Mutating a nanobody against a BrnT family toxin

Target, a bacterial BrnT family toxin: MRIVDIIWRPEIIDKLSWKHGVTAEEVDQVLFGHPLFRKVQKGQIPGENVYAAFGRTESGRYLTVFFIYKQSREALVLTARDMDSSERKAYERR

Starting nanobody, numbered sequentially along the chain: QVQLQESGGGLVQAGGSLRLSCAASGSLGSFLVTGWYRQAPGKEREFVATISYRDRAYYADSVKGRFTISRDNAKNTVYLQMNSLKPEDTAVYYCAVYGGRYVPRSGSGFYWGQGTQVTVSS

The two are predicted to dock like this:
Amino acid sequence: MRIVDIIWRPEIIDKLSWKHGVTAEEVDQVLFGHPLFRKVQKGQIPGENVYAAFGRTESGRYLTVFFIYKQSREALVLTARDMDSSERKAYERR
Amino acid sequence: QVQLQESGGGLVQAGGSLRLSCAASGSLGSFLVTGWYRQAPGKEREFVATISYRDRAYYADSVKGRFTISRDNAKNTVYLQMNSLKPEDTAVYYCAVYGGRYVPRSGSGFYWGQGTQVTVSS
């Protein structure tokens, strides 16, 4: 999967900060680093499904990022949080 | 803190054009996104256009093909070229930056200008 950019909405940046303690910069680092991608849900628009990206920030934090992969190859970020233990295990085996 | 100064608003007839400018006191390259929002009387503030630090532009469906966002990093300024203006475009237009490395305690890295009035007469 190739992501050419991230589509940000201000309300998502706010939610990441107050709910998960995650910055938009940390999400950018994960999506443009070397993440493991998984499809998690069919989207409402054909070819625009919901994916998870598992990756690490530059500081070493383990994040799961949920996004819609748009036909334009842009990621519309929905949310992000720390990986749980099973996600971290799967990420480390890759 | 970054300060944003909008200019270029005014009164224009339908079908006309305006160019909005937003000059920043700090580097726009410190933010992931720079953009324009607008608010008409009695309505919520709505997305108009953004440009990412990767120079990709995004538009609301209502303005696609009529508005163009651009950025001049040397002048630390973002522009909104508004063509084929309609009365529905009447609003206060706000410049915004967000997704910065420094996140204020209450702002999540959002900084807004004071707005510039655009009025489109029929």

All structures and binding effects described here are computed, and none has been measured.

1. S52Y is evaluated for binding, and the predicted call is strongly unfavorable against the starting design, our running best. The binder's Ser52, in CDR2, hydrogen bonds to the target's Asp5. With tyrosine there, the complex cannot be modelled reliably. The larger ring may not reproduce that short polar contact in this setting.

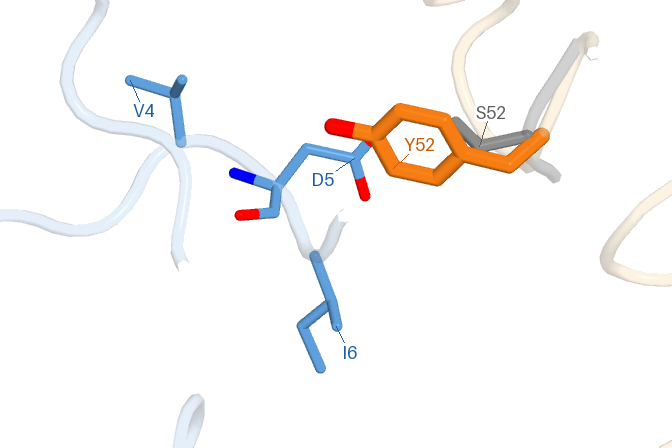
S52Y overlaid on the earlier pose near Val4, Asp5 and Ile6, with the old side chain gray, the new one orange and target residues blue. The close-ups each come from a single predicted structure, whose polar contacts are dashed; the discussion ignores those that don't recur across predictions.

2. Carrying S52K + F110Y, the binder is predicted to interact far more weakly than the running best. The mutations replace the serine bonded to target Asp5 and add a hydroxyl to the CDR3 ring resting on target Pro10, Ile13 and Asp14. Lysine could in principle pair with aspartate, but no dependable binding mode emerges, and either change could be responsible.

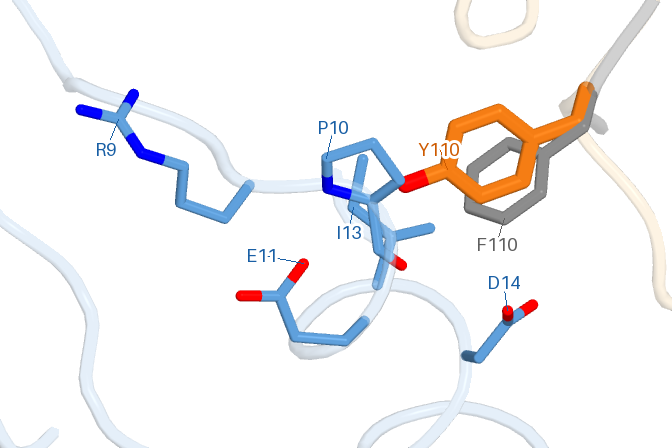
F110Y overlaid on the earlier pose, near target Pro10, Ile13 and Asp14.

3. Predicted annotation for R54M + G107N: strongly affinity-reducing. In CDR2, Arg54 lies against target Asp5 and Phe32, while Gly107 in CDR3 only grazes target Asp14. The mutant's placement is uncertain. Losing a positive charge beside an aspartate is a plausible cost, though replacing a flexible glycine could also disturb its loop.

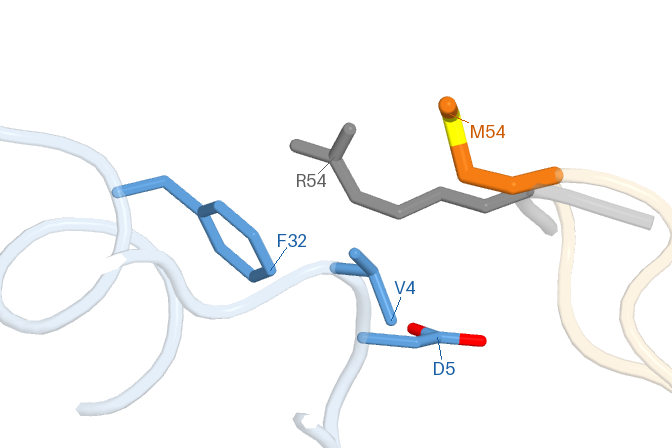
R54M overlaid on the earlier pose, near target Val4, Asp5 and Phe32.

4. For S108G + F110Y, the computed call is unfavorable. The binder's Ser108 brushes target Ile13, Asp14 and Ser17, next to the patch covered by Phe110. The new contacts cannot be read with confidence. Both mutants containing F110Y fare poorly, which casts suspicion on the extra hydroxyl without isolating it.

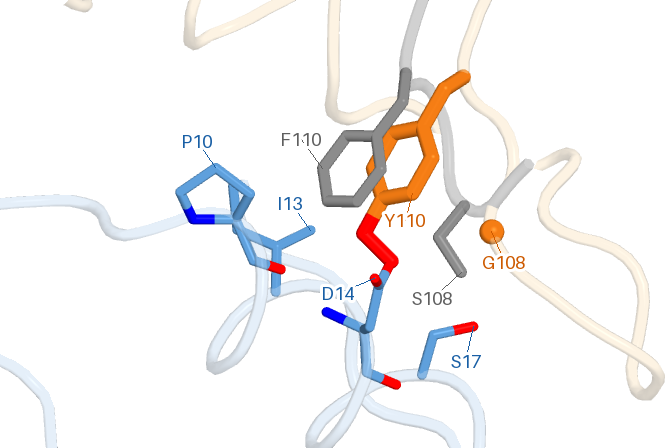
S108G + F110Y beside target Pro10, Ile13, Asp14 and Ser17.

5. With S52Q + D55G, the modelled interaction is much weaker than that of the running best. The binder's Asp55 has no lasting target contact, whereas Ser52 has its bond to Asp5. No clear arrangement is found for the mutant. Glutamine may be too long to preserve that bond, or glycine may loosen the CDR2 turn.

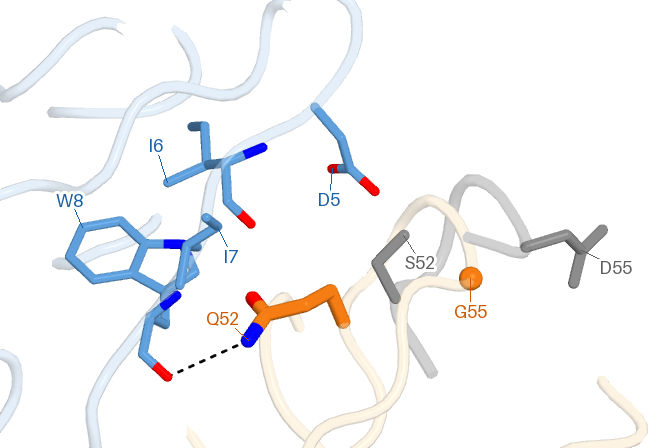
S52Q + D55G near the target stretch from Asp5 to Trp8.

6. Y58I is annotated as strongly affinity-reducing in the prediction. Tyr58 of CDR2 hydrogen bonds to target Asp5 and Glu74 and lies against both, as well as Ile7. Isoleucine is hydrophobic but has neither the flat ring nor the hydroxyl, which probably explains why this single mutation leaves no well-defined complex.

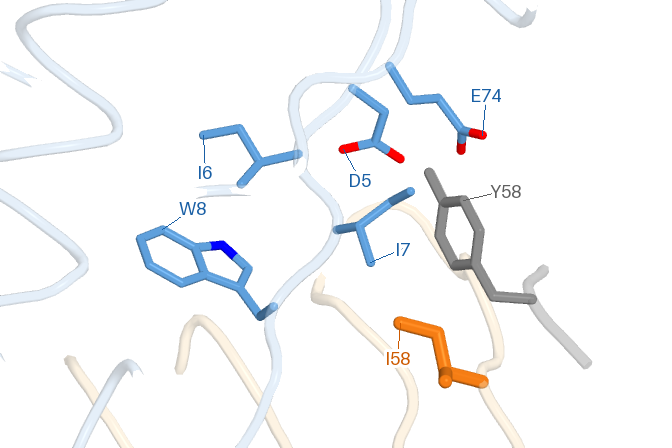
Y58I near target Asp5, Ile7 and Glu74.

7. Y98H receives a strongly unfavorable predicted call. Tyr98 in CDR3 sits against target Pro10 and Ile13, and the histidine mutant has no reliable placement. A smaller, more polar ring is presumably a poor cover for these nonpolar side chains.

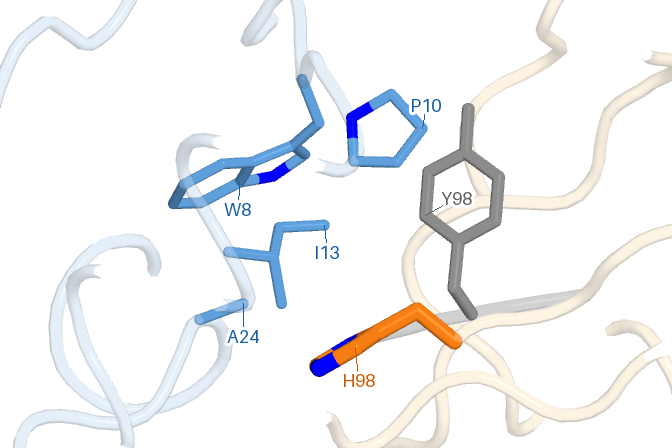
Y98H near target Trp8, Pro10, Ile13 and Ala24.

8. Carrying Y53R + R56S, the binder is predicted to interact more strongly than the running best. In CDR2, Tyr53 touches and hydrogen bonds to target Asp28; arginine instead forms salt bridges with Glu25 and Asp28. Position 56 gives up its Glu74 salt bridge and Val4 contact, but the serine hydrogen bonds to Asp5 and Glu74. The binder's Arg54 also gains salt bridges to Asp5 and Asp28, while Tyr58 loses its Asp5 contact and its bond to Glu74. Positive charge seems better placed over this acidic patch, although the two mutations cannot be credited separately. Both enter the running best.

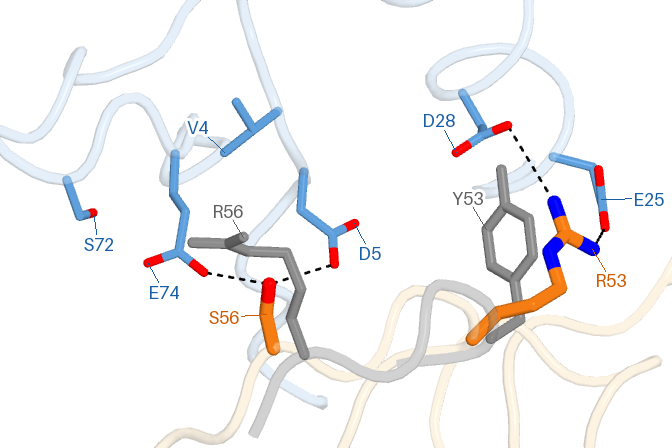
Y53R + R56S with target Asp5, Glu25, Asp28 and Glu74.

9. Predicted annotation for Y58E + R105E: affinity-reducing. The binder's Tyr58 now rests on target Ile7 and Arg9, hydrogen bonding to the latter. Glutamate keeps the Ile7 contact and forms a salt bridge with Arg9, while position 105 in CDR3 loses its faint touch on target Ser17. The new bridge may not repay the lost ring, or the added negative charge may suit this acidic face poorly.

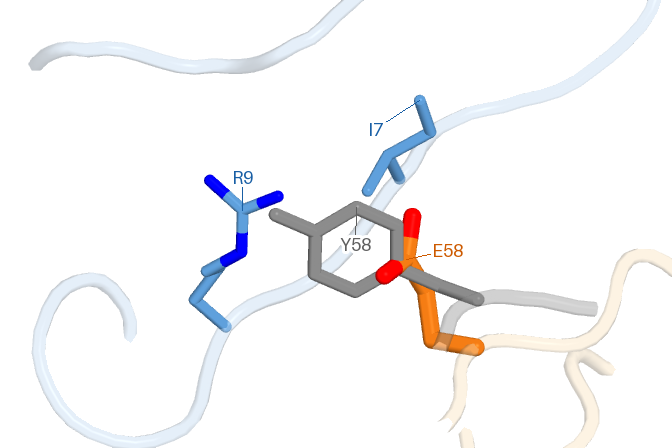
Y58E beside target Ile7 and Arg9.

10. R54T + S56Y is evaluated, and the computed call is strongly unfavorable. Threonine cannot make Arg54's salt bridges to target Asp5 and Asp28, and is short for reaching Phe32. Tyrosine puts a large ring where Ser56 bonds to target Asp5 and Glu74. Either could explain why the complex is no longer modelled convincingly.

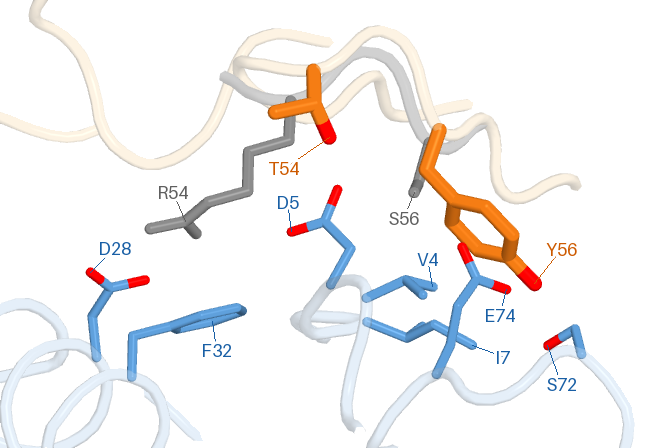
R54T + S56Y overlaid on the earlier pose, near target Asp5, Asp28, Phe32 and Glu74.

11. With G29S + Y102R, the predicted interaction roughly matches that of the running best. Neither position 29 in CDR1 nor 102 in CDR3 engages the target consistently, before or after. Extra positive charge apparently does little without a partner. Neither mutation is kept.

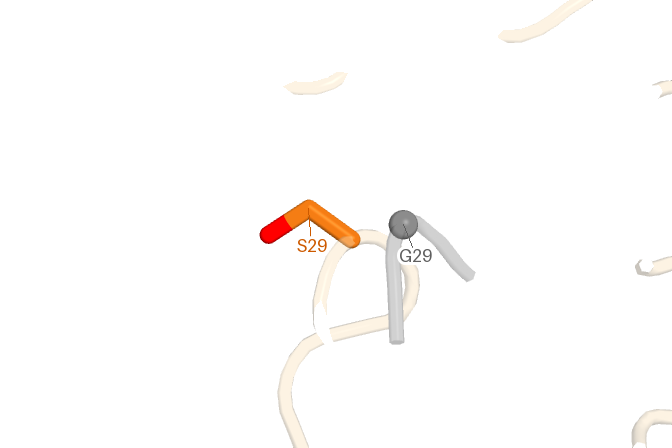
G29S, with no target residue close enough to draw.

12. V103L is annotated as affinity-neutral in the prediction. Val103 in CDR3 has no persistent target contact, while the longer leucine reaches Gly21 and Thr23. That added contact brings no clear benefit, so valine stays.

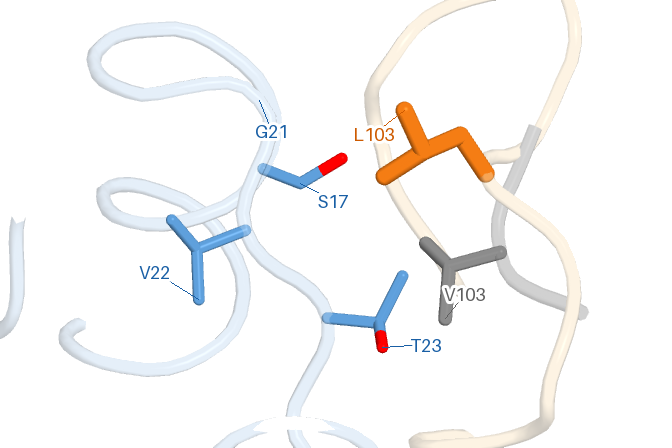
V103L near target Ser17, Gly21, Val22 and Thr23.

13. S52Y is evaluated again, now alongside Arg53 and Ser56, and the predicted call is favorable. Position 52 trades its bond to target Asp5 for ring contacts with Ile7 and Trp8 and a hydrogen bond to the Trp8 backbone. The binder shifts: Arg54 gains a backbone hydrogen bond to Asp5, and Tyr58 regains Glu74. Meanwhile, Leu32 leaves target Glu25 and Asp28, and framework Tyr37 leaves Pro10. The contrast with mutant 1 must come from the changes at 53 and 56; perhaps Ser56 now looks after Asp5, freeing position 52. Tyr52 joins the running best.

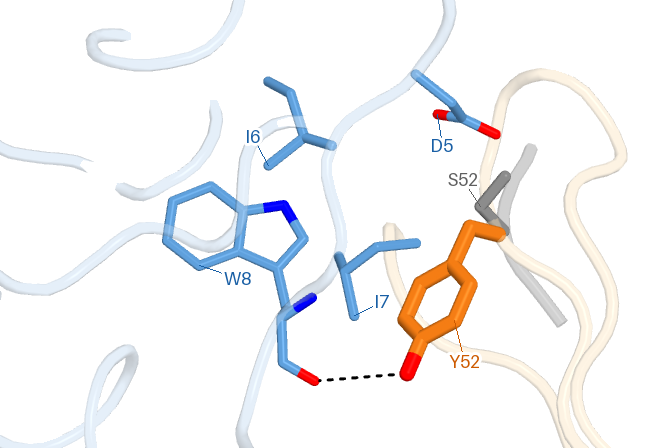
S52Y beside target Asp5, Ile6, Ile7 and Trp8.

14. Carrying L32Q, the binder is expected to interact about as strongly as the running best. Leu32 in CDR1 touches target Trp8 and Ala24, but glutamine finds no stable partner. The binder repositions, bringing its Phe31 against Glu25 and Asp28 and its Val33 against Ile13. It loses the Tyr52 contact with Ile7 and the salt bridges from Arg53 to Glu25 and Arg54 to Asp28. Gains and losses seem to cancel, and the mutation is not adopted.

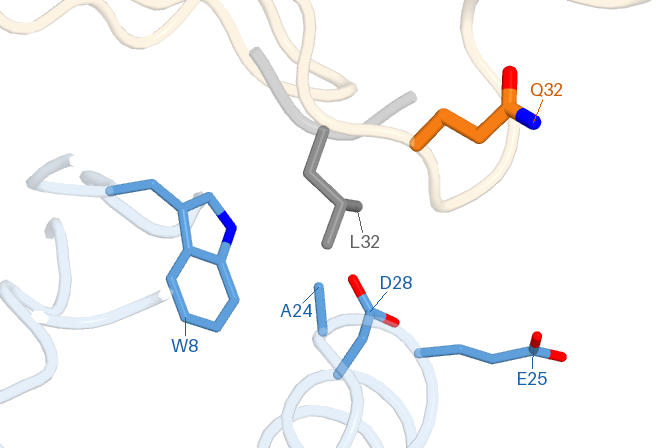
L32Q near target Trp8, Ala24, Glu25 and Asp28.

15. Predicted annotation for R54I + Y98M: strongly affinity-reducing. Arg54 contacts target Asp5 and Phe32 and pairs with Asp28. Tyr98 covers target Pro10 and Ile13, here also hydrogen bonding to Asp14 and the Pro10 backbone. The replacements keep hydrophobic bulk but discard the charge and hydroxyl, a likely reason the mutant finds no trustworthy fit. Their separate costs are unknown.

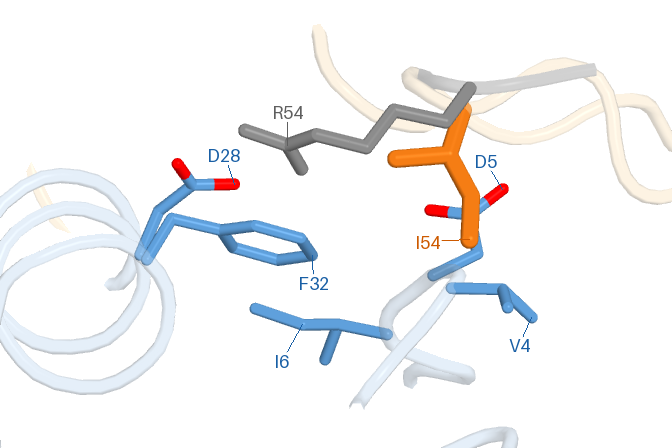
R54I overlaid on the earlier pose, near target Asp5, Asp28 and Phe32.

16. For Y52D + Y58F, the computed call is strongly unfavorable. Aspartate removes the ring lying on target Ile7 and Trp8 and puts negative charge near Asp5. Phenylalanine keeps a ring at 58 but cannot hydrogen bond to target Glu74. With both changed and the binding mode unresolved, this does not tell us what the hydroxyl alone is worth.

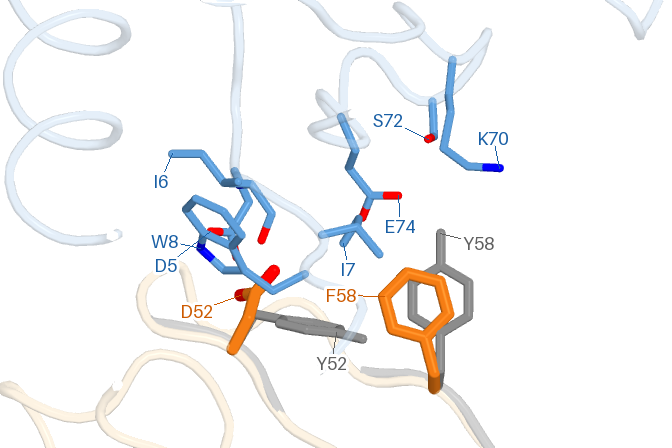
Y52D + Y58F overlaid on the earlier pose, near target Asp5, Ile7, Trp8 and Glu74.

17. With L32Q + P104R, the predicted interaction is far stronger than that of the running best. Gln32 retains leucine's contacts with target Trp8 and Ala24, reaches Asp28, and hydrogen bonds to Trp8 and Asp28. In CDR3, Pro104 has no regular partner, whereas arginine lies against target Thr23, and the neighboring Arg105 gains a backbone hydrogen bond to target Ser17. Since L32Q alone is neutral, P104R matters, either by itself or in combination. Removing proline may let CDR3 settle in a way that also positions Gln32. Both mutations are kept.

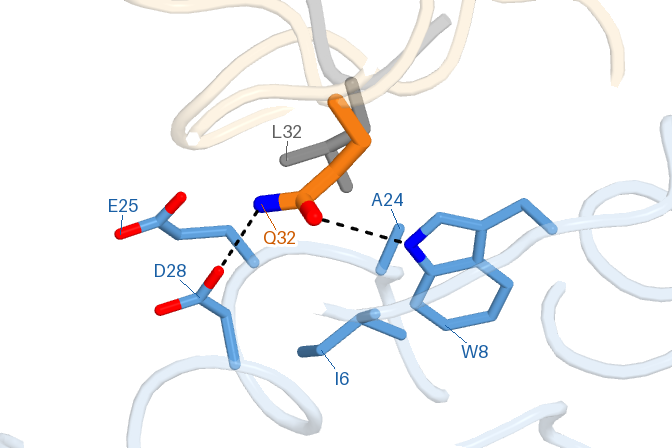
L32Q near target Trp8, Ala24, Glu25 and Asp28.

The best design overall carries L32Q + S52Y + Y53R + R56S + P104R, and has a confidently modelled interface and far better predicted binding than the start.

Final sequence: QVQLQESGGGLVQAGGSLRLSCAASGSLGSFQVTGWYRQAPGKEREFVATIYRRDSAYYADSVKGRFTISRDNAKNTVYLQMNSLKPEDTAVYYCAVYGGRYVRRSGSGFYWGQGTQVTVSS

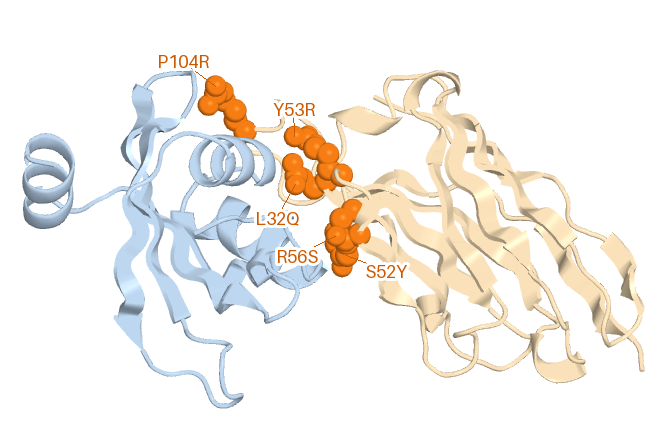
The whole final complex, with the target pale blue, the binder pale orange and side chains that differ from the start as orange spheres.

The predictions favor a binder that combines positive charge with well-placed aromatic rings. Arginines at binder positions 53 and 54 meet the target's acidic Glu25 and Asp28, and a small polar serine at 56 serves Asp5 and Glu74. Tyrosines at 52 and 58 cover target Ile7 while hydrogen bonding to the Trp8 backbone and Glu74, respectively. The binder's Tyr98 and Phe110 cover the nonpolar patch at target Pro10 and Ile13. Glutamine at 32, bonding to Trp8 and Asp28, is favored together with arginine at 104, which lies on Thr23.

They argue against giving up the tyrosines at 58 or 98 and, less directly, against replacing Arg54 or introducing acidic residues on this face. Background matters too: Tyr52 is favored only once positions 53 and 56 have changed, and Gln32 only with Arg104, so avoid judging a side chain from one sequence context.